Student: The binder covers a largely helical surface of a gammaproteobacterial formate dehydrogenase, where methionines and other hydrophobic side chains lie among polar ones.

The target sequence is: MSHRTQNLIKMINQIADHTPLKDGDEKAAEVVAAHIQKFWAQPMRADIKHYLETDGSELNVLAAKAVRLL

The starting minibinder, 88 residues long, is: MSLIDRVYKAAEKAQSSGDAEDLRDFLYRLRDAANGKNSEIAKAIKKEANAFLNEIDEDRLQSLSSEEMEDKLTEAITFLDILDDDDD

The predicted pose of the binder on its target:
Amino acid sequence: MSHRTQNLIKMINQIADHTPLKDGDEKAAEVVAAHIQKFWAQPMRADIKHYLETDGSELNVLAAKAVRLL
Amino acid sequence: MSLIDRVYKAAEKAQSSGDAEDLRDFLYRLRDAANGKNSEIAKAIKKEANAFLNEIDEDRLQSLSSEEMEDKLTEAITFLDILDDDDD
Repeated sequence: MSHRTQNLIKMINQIADHTPLKDGDEKAAEVVAAHIQKFWAQPMRADIKHYLETDGSELNVLAAKAVRLL
Repeated sequence: MSLIDRVYKAAEKAQSSGDAEDLRDFLYRLRDAANGKNSEIAKAIKKEANAFLNEIDEDRLQSLSSEEMEDKLTEAITFLDILDDDDD
């Protein structure tokens, strides 16, 4: 796994960890996904999607849900 | 002292003081450090810092709870570590 992908995993896990769950998991996943679409360039989004398709084990549950919505 | 070292100093100050103004200063410095790099990760971190800084006015800044402060500090320190580890 590339050094860049390792850093992308840390970023999205942190974003997910600080997204409120009060409105349910699906809403929180939508918030994280919208955040990634707004702030991450396309190559970054492609890398994290590829990681989910091939492994995904280091993504927390909310982060993985969010990546599936990209 | 490097630009990154100064951002770590601002983070330490915000952690130890708990002051919202120190949090804002830390985020300004994180944004400036991210702006000095060309990587896509650095650009994303810059956008994160700008999103917070553009939304916060003085009244909102002074009304942040201790929990909100700690959450934002933890997130921003993680982004600082990633920026420091980033080779572009």

How do they meet?

Tutor: Binder helix 3 lies against target L8, M11, H35, F39, A41 and M44, while helix 5 follows target H3, N7, K10, M11, Q14 and H18. Every structure and binding effect here is computed, not measured.

Student: Each mutant alters the running best, initially the starting binder. What does E75→I do?

Tutor: It is predicted to be beneficial and is kept. On helix 5, glutamate rests against target Q14; isoleucine also reaches target H18, so a nonpolar side chain may fit more snugly. Elsewhere, binder D85 loses a backbone hydrogen bond to target H3.

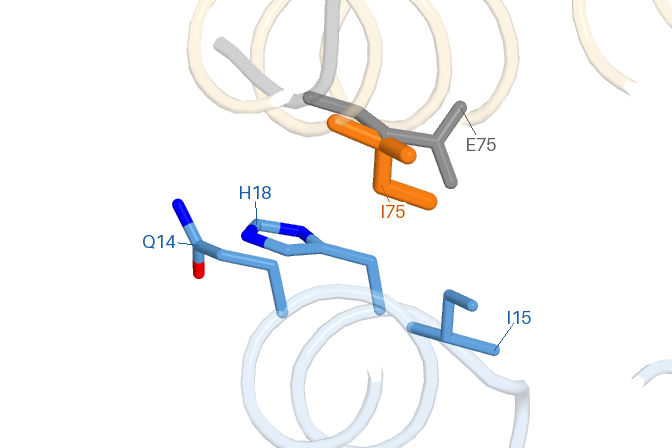
E75→I, with the old side chain gray, the new one orange, and target Q14, I15 and H18 blue. Throughout, dashed lines are the polar contacts of just the one model drawn; only those that persist from model to model count as bonds in the text.

Student: What about I75→L + T78→L + F79→W?

Tutor: This mutant is a far poorer predicted binder and is dropped. All three helix 5 positions keep their neighbors, but leucine cannot reproduce threonine's hydrogen bond to target Q14. Tryptophan may also crowd target M11 and I15, though the effects cannot be separated.

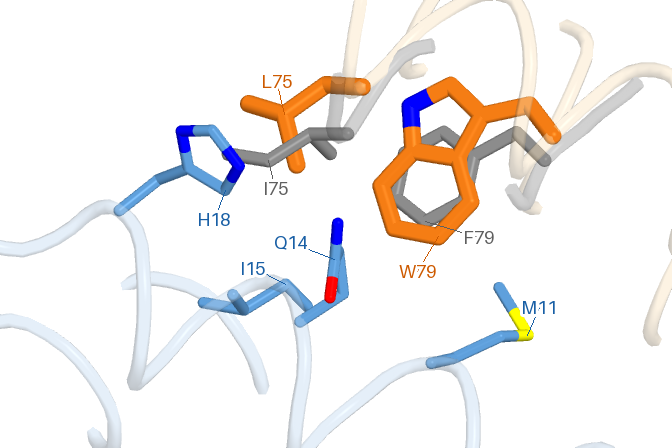
I75→L and F79→W beside target M11, Q14, I15 and H18.

Student: And A44→S, on helix 3?

Tutor: It is predicted to be neutral, so alanine stays. Serine keeps the contact with target M44 and adds a hydrogen bond to the backbone of target F39. Perhaps that bond only repays the cost of taking the hydroxyl out of water.

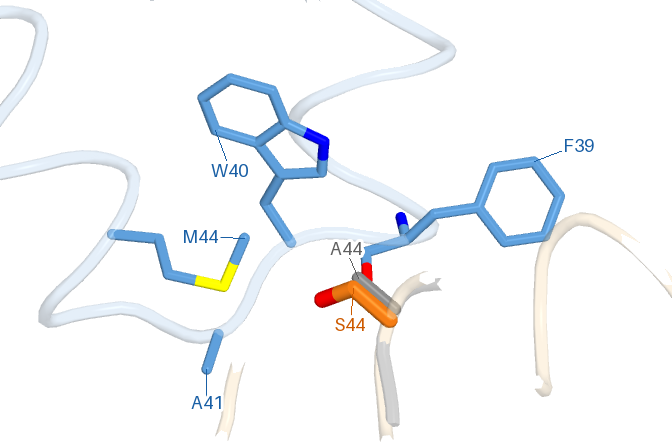
A44→S near target F39, W40, A41 and M44.

Student: How does I41→L + F79→Y + I82→M fare?

Tutor: It is predicted to be severely damaging and is discarded. In the running best, I41 meets target L8, F79 meets target M11 and I15, and I82 meets target N7 and M11. Reshaping them together may spoil the hydrophobic fit, but the mutant cannot be placed reliably, so its contacts are unknown.

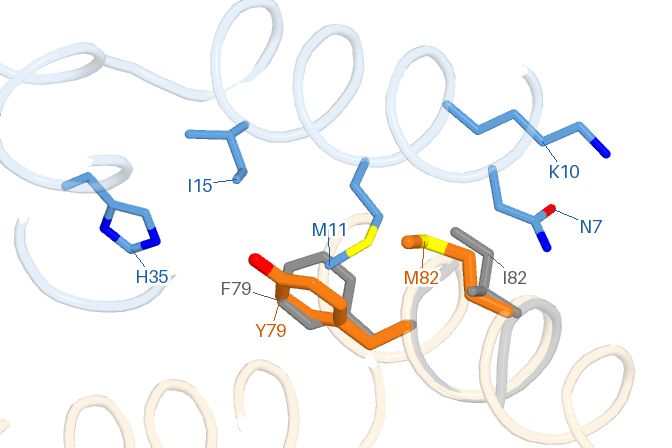
I82→M and F79→Y, laid onto the earlier design's pose, with target N7, K10, M11, I15 and H35.

Student: What happens with A44→D + D85→K?

Tutor: The pair is predicted to be strongly deleterious and is not kept. Its binding arrangement is uncertain. Aspartate would put a charge where alanine touches target M44, and lysine would reverse the charge of a residue hydrogen-bonded to target H3 and N7. Either could be costly.

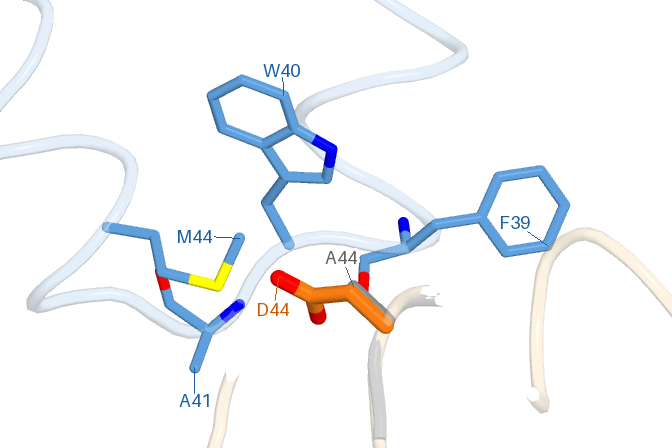
A44→D, overlaid on the earlier design's pose, with target F39, W40, A41 and M44.

Student: What does E40→D do?

Tutor: It gives a better predicted binder, which becomes the running best. The shorter acid on helix 3 retains the salt bridge to target R4 and the contact with M44, while leaving target A41 and P43. Aspartate may hold the charge pair with less flexibility to lose, although the contacts alone do not explain the gain.

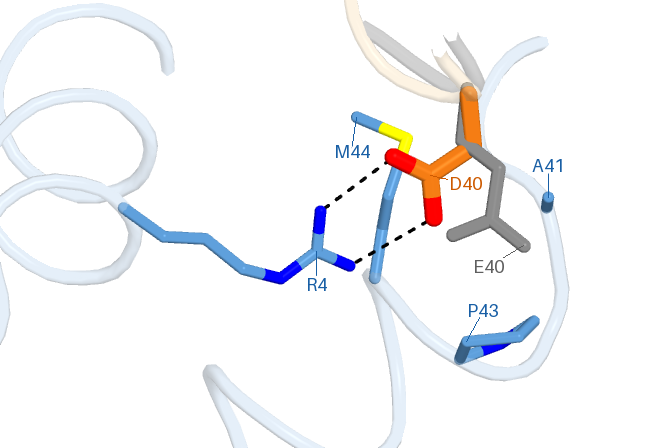
E40→D among target R4, A41, P43 and M44.

Student: And K47→F + A51→F + F79→L?

Tutor: That combination is predicted to be very damaging, and the running best stands. Both new rings touch target F39, and binder F51 also reaches target H35, but binder L79 loses target I15. Binder E48 and D85 also stop nestling against target F39 and H3, respectively. The added bulk may displace existing contacts.

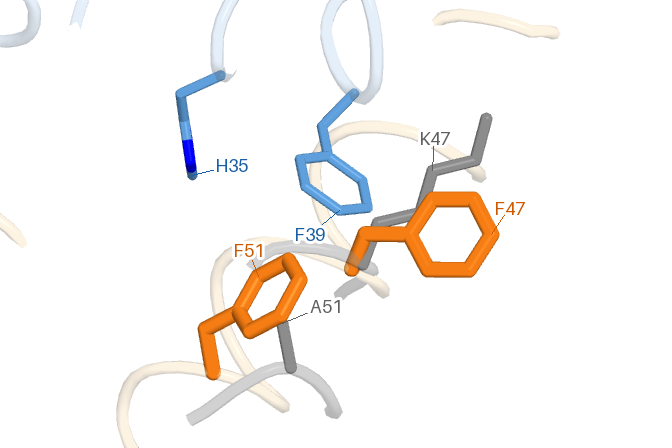
A51→F and K47→F beside target H35 and F39.

Student: What about I45→V?

Tutor: It is predicted to be deleterious, so isoleucine remains. Valine is one carbon smaller, but either residue on helix 3 only grazes target M11, leaving the result unexplained by the contacts.

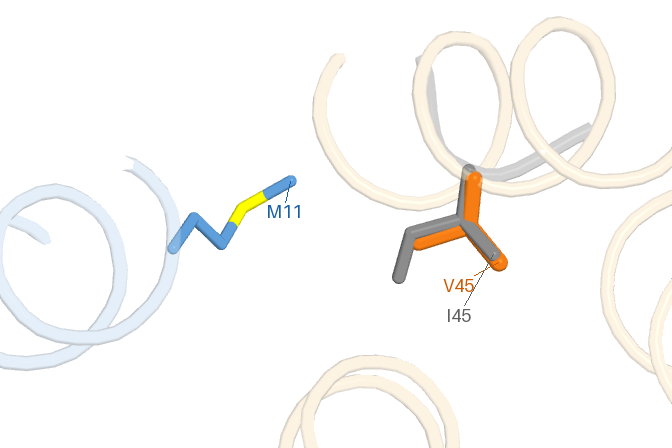
I45→V near target M11.

Student: What does A44→L + E48→K + I82→F do?

Tutor: It is predicted to be highly deleterious and is dropped, with no dependable placement on the target. Leucine may crowd target M44, which alanine touches, and phenylalanine may be too bulky for isoleucine's place beside target N7 and M11. Lysine reverses the charge at position 48 and may forfeit glutamate's hydrogen bond to target H35.

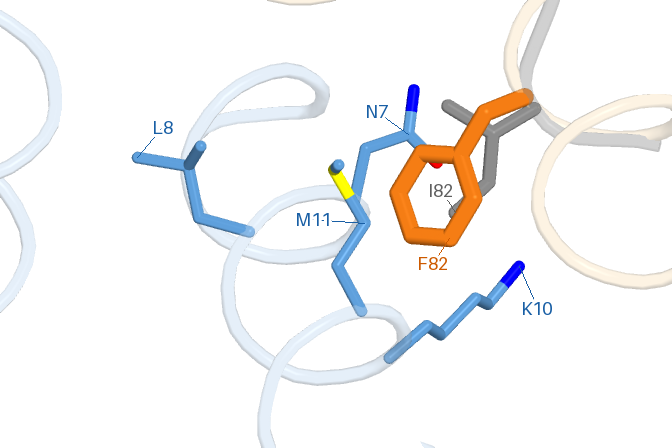
I82→F, laid onto the earlier design's pose, with target N7, L8, K10 and M11.

Student: How does A44→S + I82→V fare?

Tutor: The pair is predicted to be advantageous, and both carry forward. Serine bonds to the backbone of target F39 and touches W40 as well as M44. Valine keeps target N7 and M11, while binder I41 gains target M44 and binder T78 gains target K10. Since serine alone is predicted to be neutral in an earlier background, the smaller valine may help the helices settle, but no mutant isolates it.

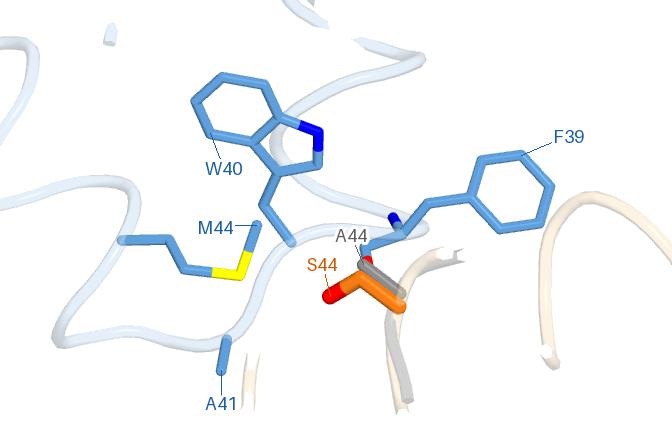
A44→S beside target F39, W40, A41 and M44.

Student: And D40→E?

Tutor: The substitution is predicted to be deleterious, so aspartate stays. Glutamate still touches target M44 but here loses the salt bridge to target R4, suggesting that the shorter acid holds it more consistently.

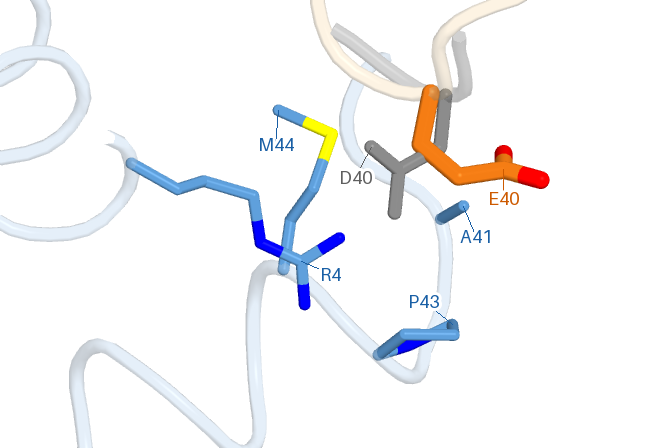
D40→E among target R4, A41, P43 and M44.

Student: What about D40→M + V82→Y?

Tutor: This is a much poorer predicted binder and is discarded. Its position on the target is unresolved, but methionine cannot form a salt bridge with target R4, and tyrosine may be too large beside target N7 and M11.

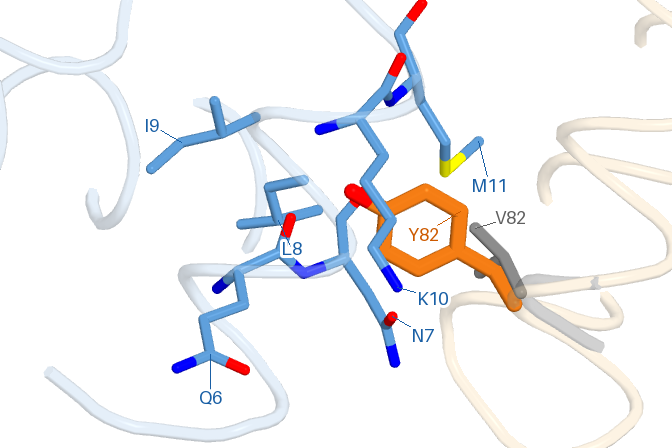
V82→Y, overlaid on the earlier design's pose, with target Q6, N7, L8, I9, K10 and M11.

Student: And D71→E?

Tutor: It is predicted to be tolerated, without gain, and is not adopted. Either acid on helix 5 leans on target H18.

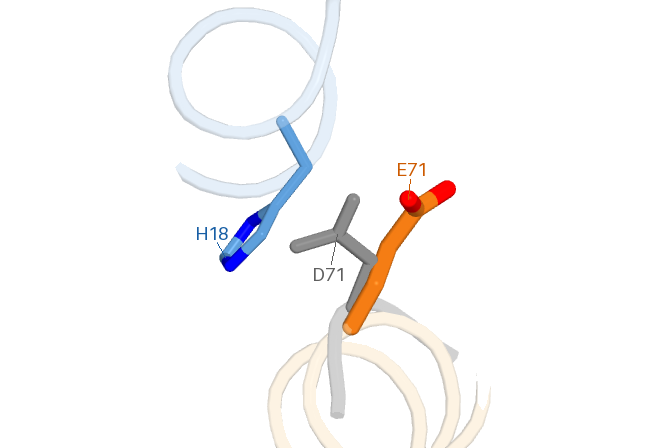
D71→E beside target H18.

Student: What happens with S44→A + D85→A?

Tutor: The pair is predicted to be severely damaging and is dropped. Binder A44 keeps target M44 but loses W40 and the bond to the F39 backbone. Binder A85 loses the hydrogen bonds to target H3 and N7, merely brushing N7. The earlier neutral exchange at position 44 points toward D85 as the larger loss, without proving it.

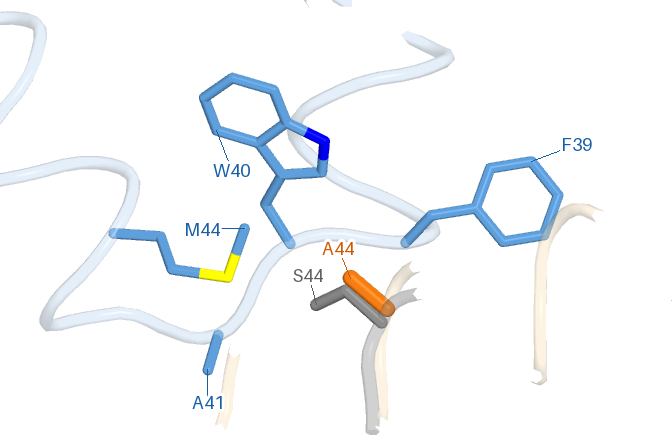
S44→A near target F39, W40, A41 and M44.

Student: How does I41→W fare?

Tutor: It is predicted to be strongly deleterious, so isoleucine stays. Tryptophan adds target R4, N7 and M11 to L8 and M44, and new hydrogen bonds appear nearby. Yet binder D40 loses both its salt bridge to target R4 and its contact with M44. The large ring seems to disturb its neighbor.

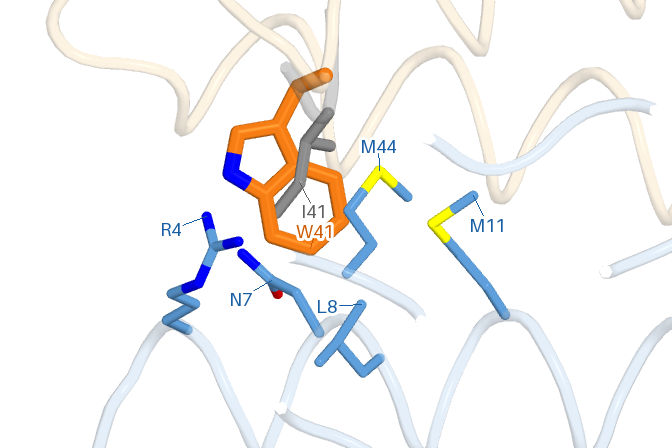
I41→W among target R4, N7, L8, M11 and M44.

Student: What about K47→R + E48→Q + M69→I?

Tutor: This mutant is predicted to be beneficial and becomes the running best. Arginine shifts a hydrogen bond from the backbone of target K38 to that of F39. Glutamine, able to donate and accept, bonds to target W40 as well as H35. Binder S44 gains a bond to the target A41 backbone, and binder T78 reaches target M11. Position 69 has no lasting target contact either way. The richer polar network may explain the gain, but no substitution is isolated.

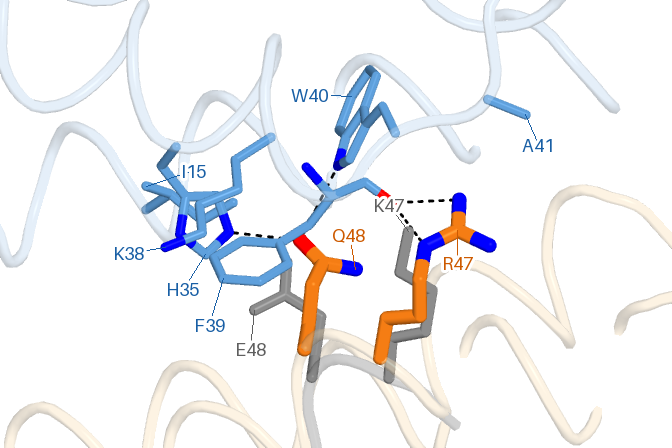
E48→Q and K47→R with target I15, H35, K38, F39, W40 and A41.

Student: And I41→S?

Tutor: Serine gives a far poorer predicted binder and is rejected. Isoleucine sits against target L8 and M44, whereas serine only skims target R4 and M44, probably leaving a hydrophobic space unfilled.

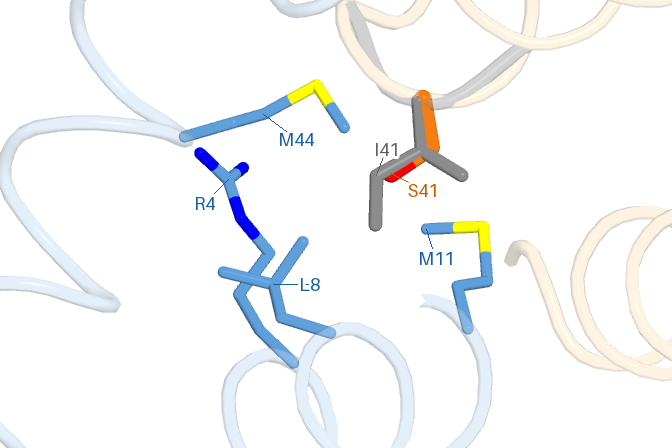
I41→S near target R4, L8, M11 and M44.

Student: What does D71→S do?

Tutor: It is predicted to be neutral, and aspartate remains. Serine also touches target H18, so the charge seems dispensable.

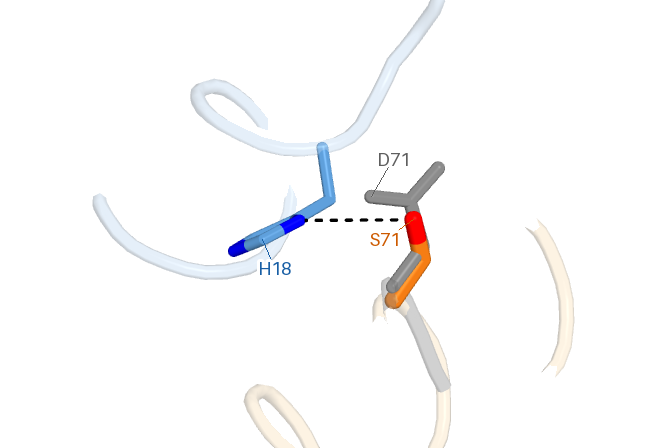
D71→S beside target H18.

Student: And D81→E?

Tutor: It is predicted to be tolerated but no better, so it is not kept. Aspartate has no stable target partner, while glutamate forms a salt bridge with target K10, perhaps too exposed to water to matter.

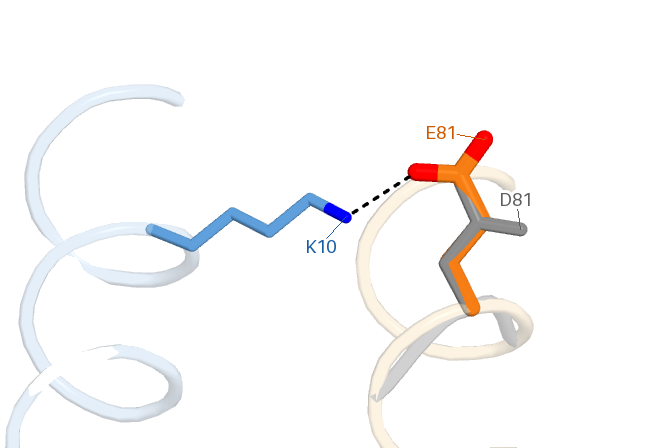
D81→E beside target K10.

Student: Which design is best overall?

Tutor: The one carrying E40→D + A44→S + K47→R + E48→Q + M69→I + E75→I + I82→V is a far better predicted binder than the start, with a confidently modelled interface.

Its sequence is: MSLIDRVYKAAEKAQSSGDAEDLRDFLYRLRDAANGKNSDIAKSIKRQANAFLNEIDEDRLQSLSSEEIEDKLTIAITFLDVLDDDDD

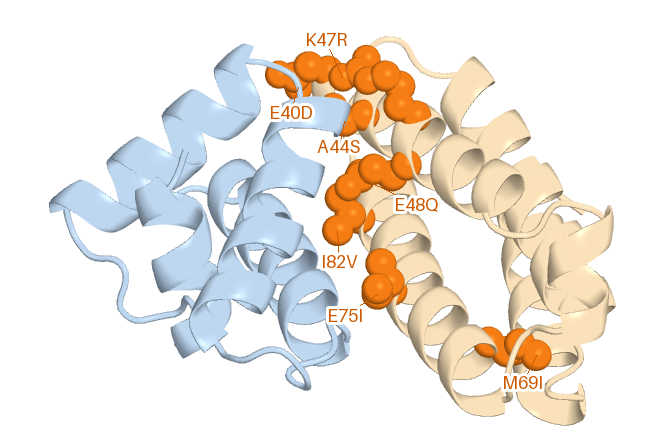
The final complex, with the target pale blue, the binder pale orange, and side chains that differ from the start as orange spheres.

Student: What does this target want from a binder?

Tutor: The predictions favor a closely fitted hydrophobic center: binder I41 against target L8 and M44, binder I45, F79 and V82 around target M11, and binder I75 by target Q14 and H18. Around it they favor a short acid at 40 for target R4, hydrogen-bonding side chains at 44, 47 and 48 for target H35 and F39 through A41, threonine at 78 for target Q14, and aspartate at 85 for target H3 and N7, though several of these preferences rest on combined substitutions. Binder positions 71 and 81 look permissive. The predictions argue against a very large residue or a small polar one at 41 and, less directly, against added bulk at 82 or losing those polar contacts.